A phenylalanine stands out from a helix of the target, a BON domain-containing protein from Legionellales, its flat, greasy ring set among both hydrophobic and charged neighbours. Here a 67-residue minibinder is varied against this protein, and each variant is built on, and compared with, the best design so far, called the incumbent.

Target sequence: MPKCMHFILATALIFVTSTFYASNLREIEQEVSDSVITAKITAKFAESRHLNPLKISIDTEKGIVTLSGYAPDKQAFIDALQIAKNTKGVKAVHAKDLHIKKVNTAFTDAFITAEVETAVLKAKILDDESIPLVGINASTTNGEVTLSGHVKSARSIAAIIKRVNEIPGVKKIVTNLEVQENT

Starting binder sequence: WSEEQFAAFERLMAEIEDLAEAARRRGYTVRTEQVPEPGDPNQLITVVTFTDPQGTGPVIRFPFRLN

In silico complex, binder last:
């Protein structure tokens, strides 16, 4: 039965924010200076074969470490976070500006595309059952969403656009959806 | 991934889970599985399939692959 088309989806769920959370915020480690923390993390990155301290910037303020720049792959990203989190004196690690090299701009647009595809399916299931399951395509470039395909009524187009407009990060919607009454 | 990217990913996964529950109440079958990437059999992807009783529904493509 499940011999249908399938698409690529990485197991990126292991990077949920719980892995970045420093527990036990009341721990007394105030004698370790921020400069010492930065130096220890930099040295540990330099010792690692797959981490490049020239590509990953480390900034520490009051025990809070901010990582920025580029990790070459997912394992390097995980390792950098674990090294920083496990360094003495570190209270928290912020990594919002640390990117995996090959997913910068395309990653953002790809997330918007997935949200648009979810919104189209949501419109079918909740708003207008006449919306087709297959044949509506979405793409996103720099926050501009393009929708294409065929629907049975203008009501379907309105339902889809309403839900796509609710997606954070959508800057513009280009609709190439056509009504095809004789389908 | 940045902290913002992980938060957006987590929100999308939660939204898909909520949609899957609503779809099941309406008679859809929802399956989640990890399958090899068609162009790279050494990479696994997660696929969520929504199927009505009479057909195979669209596949929500998770927008991201890692090496």
């Amino acid at each position: 039965m499940p011999k249908c088309m399938h698409f690529i989806l990485a197991t990126a769920l292991i990077f949920v924010t719980s892995t970045f959370y420093a527990s036990n915020l009341r721990e007394i480690e105030q004698e370790v200076s921020d400069s010492v923390i930065t130096a220890k993390i930099t040295a540990k990155f330099a010792e690692s074969r797959h981490l490049n301290p020239l590509k990953i910037s480390i900034d520490t303020e009051k025990g809070i470490v901010t990582l920025s720049g580029y990790a070459p792959d997912k394992q390097a990203f995980i390792d950098a976070l674990q090294i920083a989190k496990n360094t003495k004196g570190v209270k928290a690690v912020h990594a919002k500006d640390l990117h995996i090299k090959k997913v910068n701009t395309a990653f953002t647009d790809a997330f918007i595309t997935a949200e648009v595809e979810t919104a189209v399916l949501k419109a079918k299931i909740l708003d207008d059952e006449s919306i087709p399951l297959v044949g509506i395509n979405a793409s996103t470039t720099n926050g501009e969403v393009t929708l294409s395909g065929h629907v049975k009524s203008a009501r379907s187009i309105a339902a889809i656009i309403k839900r796509v407009n609710e997606i954070p990060g959508v800057k513009k919607i280009v609709t190439n959806l056509e009504v095809q009454e004789n389908t | 991934w940045s902290e913002e990217q992980f938060a957006a990913f987590e929100r999308l996964m939660a939204e898909i889970e909520d949609l899957a529950e609503a779809a099941r109440r309406r008679g859809y079958t929802v399956r989640t599985e990890q399958v090899p990437e068609p162009g790279d059999p050494n990479q696994l992807i997660t696929v969520v399939t929504f199927t009505d009783p009479q057909g195979t529904g669209p596949v929500i493509r998770f927008p991201f692959r890692l090496n």

All structures and outcomes here are computed, and none has been confirmed by experiment.

Binder mutation Thr56→Gln seems not to matter for predicted binding. It lengthens a polar side chain on the third strand, but neither version can be placed reliably on the target, so there are no contacts to compare. The starting design remains the incumbent.

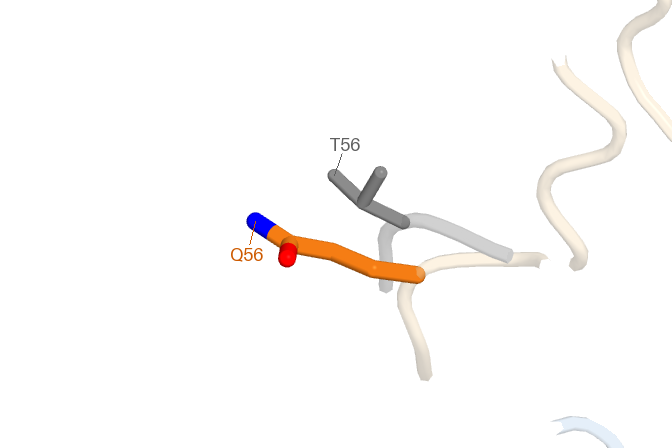
Thr56→Gln is shown with the old side chain gray and the new one orange; target residues, blue in these close-ups, are too distant to appear. Throughout, dashed lines are the polar contacts of just the one model drawn; a bond that most other predictions lack is treated as absent in the text.

The variant combining Glu3→Asp and Ile45→Val is predicted to bind about as strongly as the incumbent. Each mutation trims one carbon while preserving the chemistry, in the helix and second strand respectively. The binder's placement stays uncertain, and neither is kept.

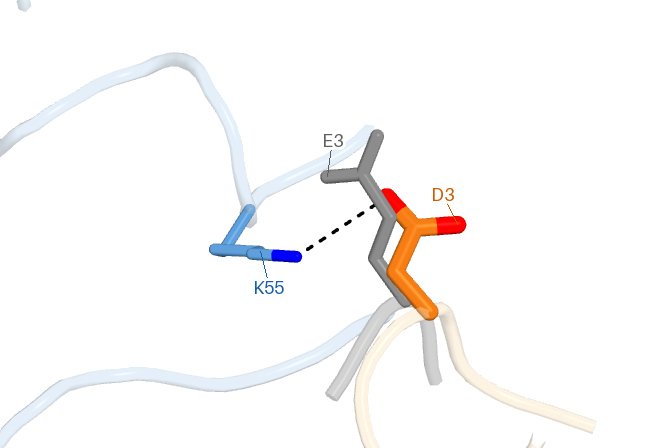
Glu3→Asp is shown with target Lys55.

What Pro58→Arg does to predicted binding is improve it greatly. The binder now has a well-defined position, with Arg58, on the third strand, lying against target Leu133 and hydrogen-bonding to the backbone of target Ile136. Arginine plausibly suits this loop because its long stem can cover a leucine while its tip donates hydrogen bonds. Removing proline, which lacks a backbone NH for strand pairing, may also help. This variant becomes the incumbent.

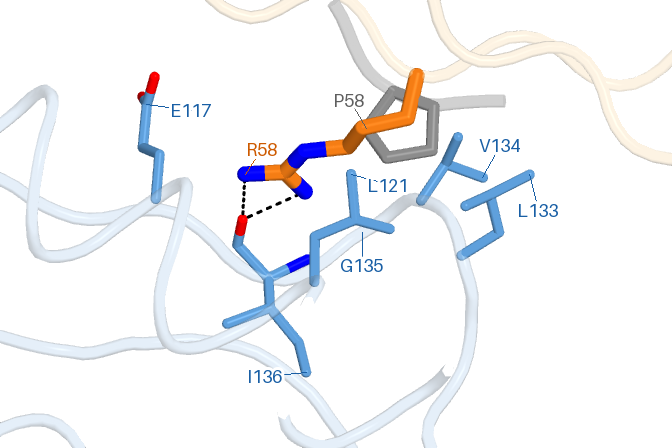
Pro58→Arg is shown with target Glu117, Leu121 and Leu133 through Ile136.

The computed ranking places Arg26→Val level with the incumbent. In the binder's helix, Arg26 rests against target Ile125 and hydrogen-bonds to its backbone, whereas valine only grazes it. The binder shifts, bringing its Trp1 to target Phe77, its Phe9 to target Ile78, and its Gln5 into a hydrogen bond with target Thr108. These gains may offset the loss, but Arg26 stays.

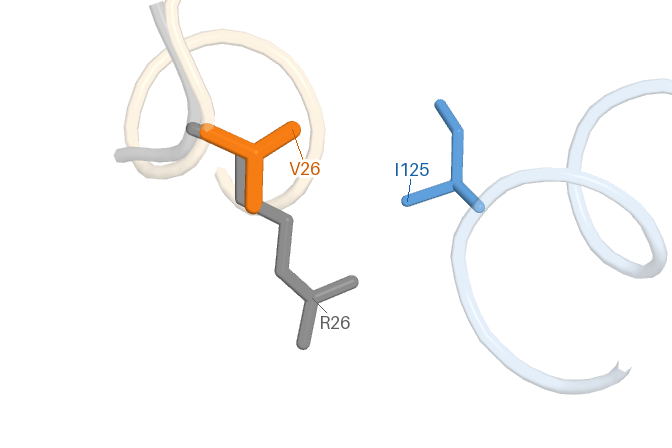
Arg26→Val is shown with target Ile125.

Compared with the incumbent, the binder carrying Arg26→Trp shows a loss of predicted affinity. Tryptophan also gives up the hydrogen bond and most of the contact with target Ile125, while a shift brings binder Ile60 against target Thr118. Since valine loses the same bond without penalty, the difference may lie in accommodating a bulky ring, or in poorer compensation elsewhere. The mutation is dropped.

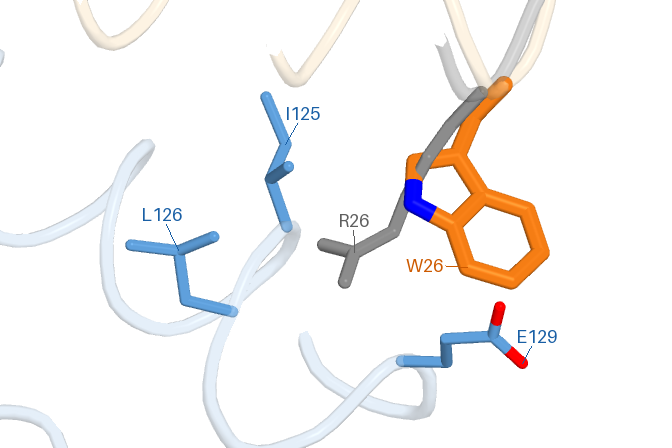
Arg26→Trp is shown with target Ile125, Leu126 and Glu129.

After Ile60→His and Phe64→Trp, both on the third strand, the modelled affinity is lower. Histidine still meets target Glu117, but tryptophan loses the contact Phe64 makes with target Phe111. As the binder moves, its Ala23 reaches target Ile125 and its Arg58 bonds to the backbone of target Leu133. Either a more polar residue at 60 or a larger ring at 64 could be responsible, and neither is retained.

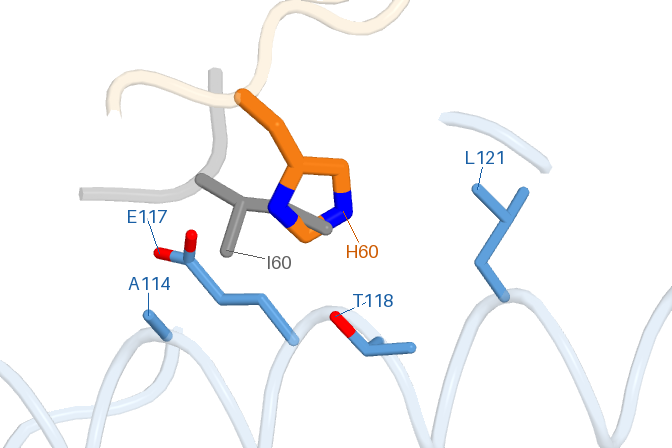
Ile60→His is shown with target Ala114, Glu117, Thr118 and Leu121.

Phe64→Gln, made alone, seems to make no difference to predicted binding. Glutamine leaves target Phe111 and merely brushes target Phe107. The binder resettles with its Leu19 on target Leu126, its Ile60 on target Ala114 and its Arg58 bonded to the backbone of target Leu133. An aromatic ring at 64 therefore looks dispensable, although the incumbent is unchanged.

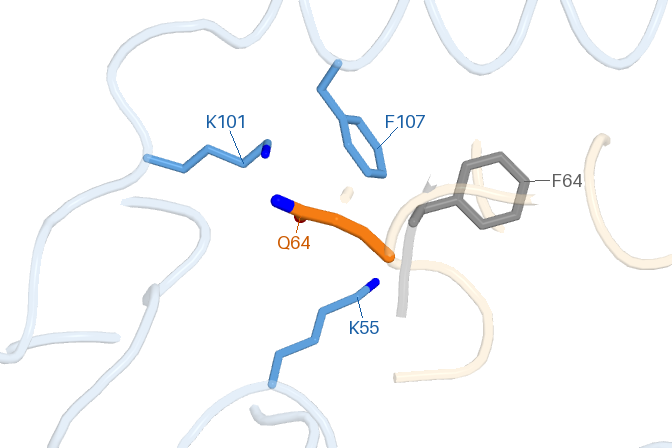
Phe64→Gln is shown with target Lys55, Lys101 and Phe107.

The Arg65→Lys variant is expected to bind about as tightly as the incumbent. This third-strand position keeps its positive charge, and although the binder shifts, neither side chain engages the target consistently in this comparison. Arg65 stays.

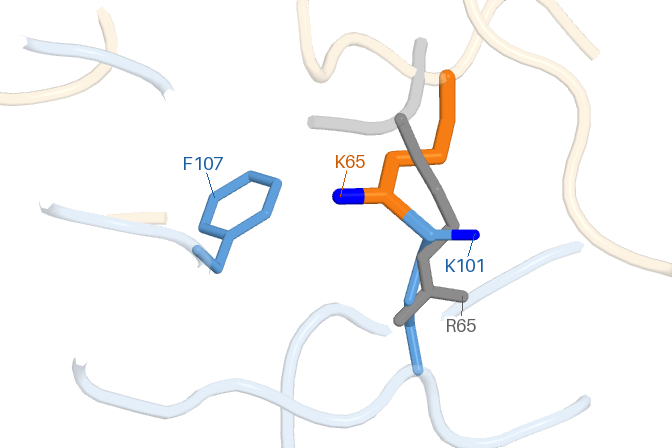
Arg65→Lys is shown with target Lys101 and Phe107.

The joint effect of Glu10→Thr and Gln43→Leu is to improve predicted binding. Neither position, in the helix and second strand respectively, has a stable target contact before or after, so local contacts do not explain the gain. The binder does move: its Trp1 meets target Phe111 and its Ile60 meets target Ala114 and Thr118, while its Ile16 leaves that threonine. The credit cannot be divided, and both mutations pass into the new incumbent.

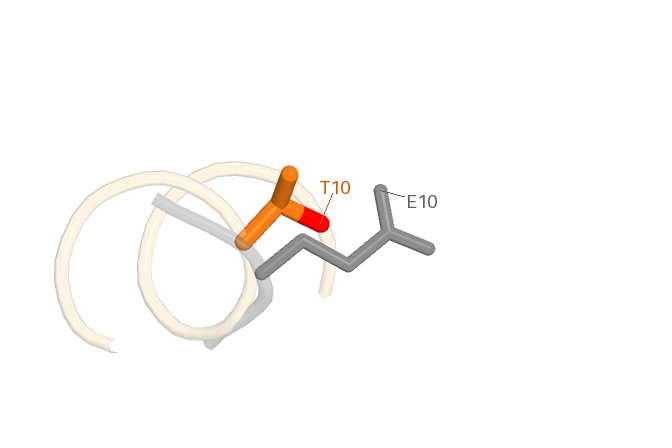
Glu10→Thr is shown with no target residue near enough to draw.

The prediction for Phe62→Val places it above the incumbent. On the third strand, phenylalanine touches target Phe111 and Ala114, while valine keeps only Phe111. Binder Leu12 now reaches target Thr118, and binder Arg58 bonds to the backbone of target Leu133. Binder Trp1 leaves target Phe107 and Phe111, and binder Glu15 moves away from the like charge of target Glu115. A compact, strand-favoring side chain may let the whole interface seat better, even though it touches less itself. Val62 is carried forward.

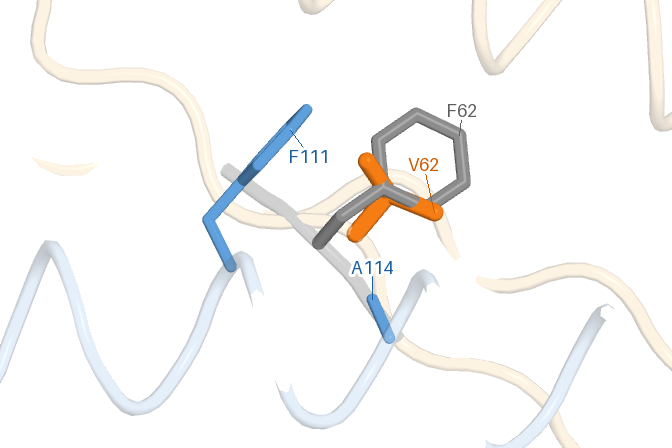
Phe62→Val is shown with target Phe111 and Ala114.

Relative to this incumbent, the binder carrying Leu44→Phe loses predicted affinity. Neither residue at this second-strand position holds a lasting contact with the target, and the accompanying shift returns binder Trp1 to target Phe107. The contacts offer no clear reason for the loss. Leu44 is retained.

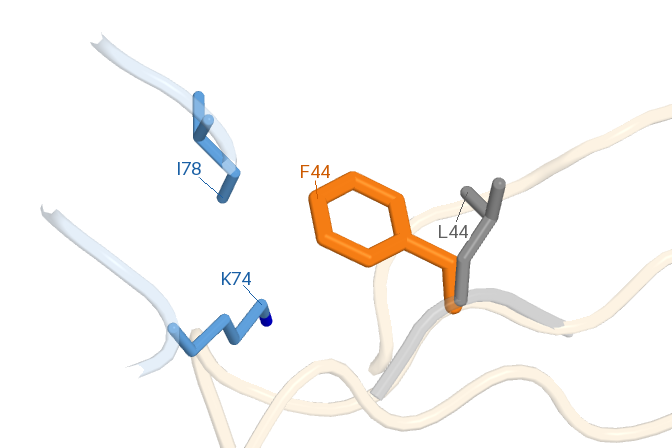
Leu44→Phe is shown with target Lys74 and Ile78.

After Phe6→Leu, the computed affinity is about the same. The binder's placement changes, but neither side chain at this helix position settles against the target, which may be why a smaller hydrophobic residue serves equally well. The incumbent stands.

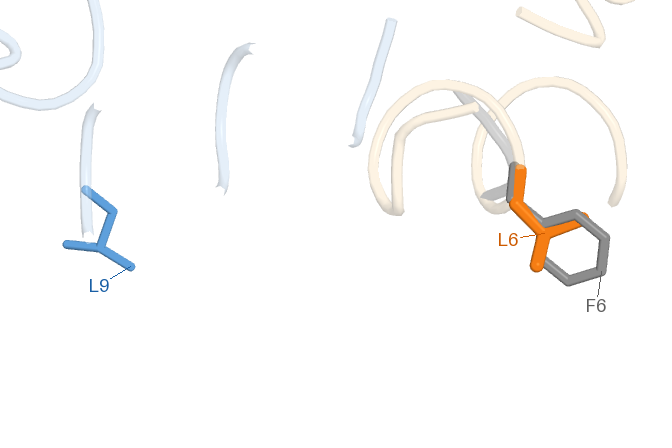
Phe6→Leu is shown with target Leu9.

Glu15→Gln seems to have little bearing on predicted binding. In the binder's helix, glutamate only skims target Lys122, whereas glutamine hydrogen-bonds to it. Exposed hydrogen bonds compete with water, and giving up a negative charge near lysine may cancel any benefit. The mutation is not adopted.

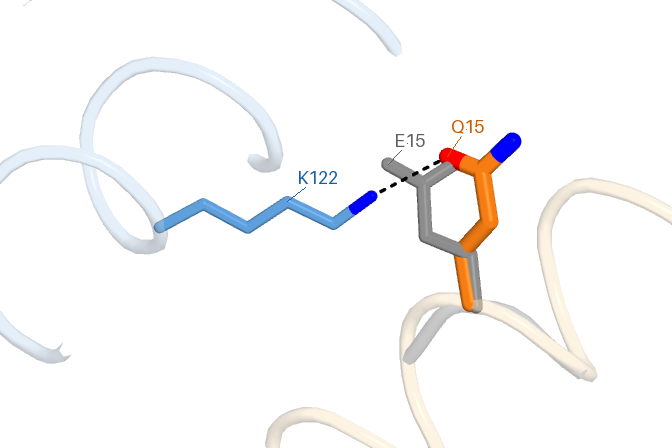
Glu15→Gln is shown with target Lys122.

The variant with Asp52→Arg and Phe64→Ala is predicted to bind far less strongly than the incumbent. Position 52, on the second strand, still lies against target Leu133, but now puts a positive charge near target Lys124. Position 64 trades a faint contact with target Phe107 for one with target Lys74.

In the shifted complex, binder Thr56 loses target Leu133 and binder Val62 loses target Phe111. Binder Arg58 gains a salt bridge to target Glu117 and contact with target Leu121, and binder Ile60 reaches target Ala114, evidently without making up the difference. Charge repulsion is a reasonable suspect, since glutamine is tolerated at 64, but alanine is never tested alone. Both mutations are discarded.

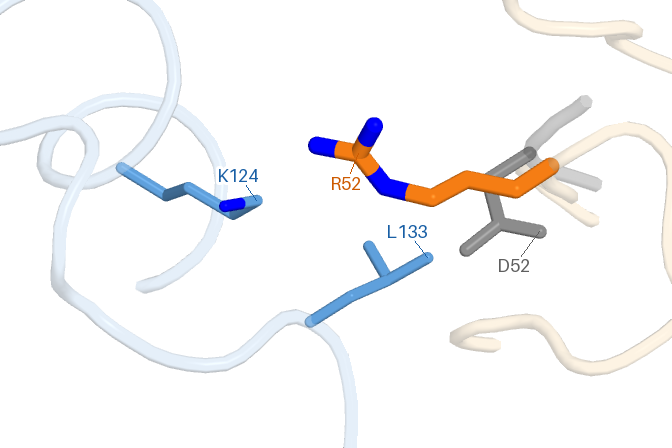
Asp52→Arg is shown with target Lys124 and Leu133.

What Trp1→Met does to predicted binding is essentially nothing. At the binder's N-terminus, tryptophan has no persistent contact, while methionine rests on target Phe107; binder Ile60 also gains target Ala114. A contact from a potentially mobile chain end may be worth little, and Trp1 stays.

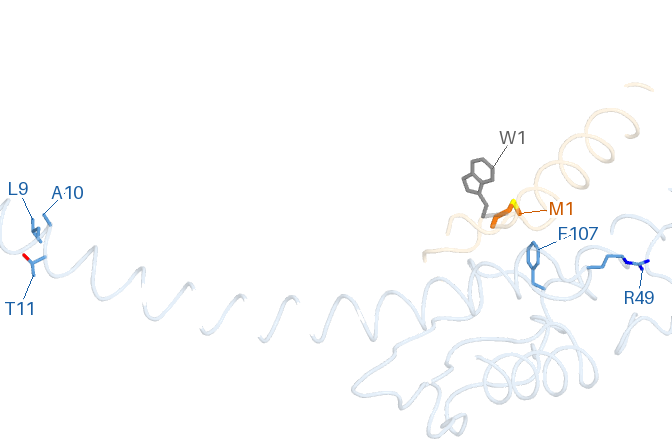
Trp1→Met is shown with target Leu9, Ala10, Thr11, Arg49 and Phe107.

The best design overall carries Glu10→Thr, Gln43→Leu, Pro58→Arg and Phe62→Val. It ranks far above the start in predicted binding, and its interface is modelled with confidence.

Final binder sequence: WSEEQFAAFTRLMAEIEDLAEAARRRGYTVRTEQVPEPGDPNLLITVVTFTDPQGTGRVIRVPFRLN

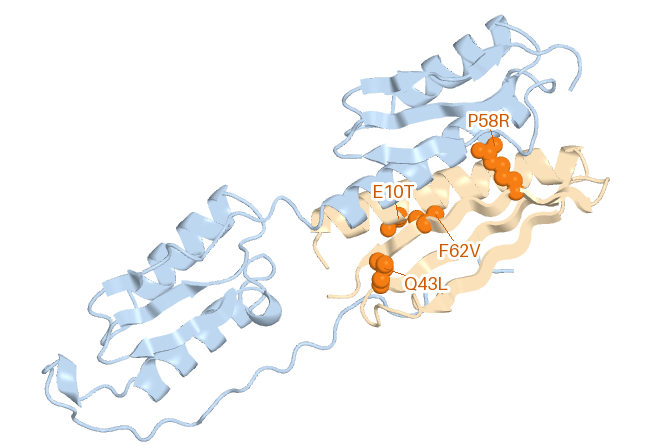
The final complex shows the target in pale blue and the binder in pale orange, with side chains that differ from the start as orange spheres.

The predictions favor a binder that covers the target's helical surface with hydrophobic side chains. Binder Ala8, Phe9, Leu12, Val62 and Pro63 surround target Phe111, while binder Gln5, Leu43, Pro63 and Arg65 meet target Phe107 in the final model. Further along, binder Leu12, Ile16 and Ile60 cover target Thr118, and binder Leu19, Tyr28 and Phe50 share the patch formed by target Leu121 and Ile125. Many of these positions are never varied, so their roles rest on modelled contacts alone.

The clearest preferences are for arginine over proline at binder position 58, where it reaches the backbone of the target's Leu133 loop alongside binder Asp52 and Thr56, and for compact valine over phenylalanine at 62. Binder Thr10 and Leu43 are favored as a pair. The predictions argue against tryptophan at 26, phenylalanine at 44, histidine at 60 together with tryptophan at 64, and especially arginine at 52, near target Lys124, together with alanine at 64.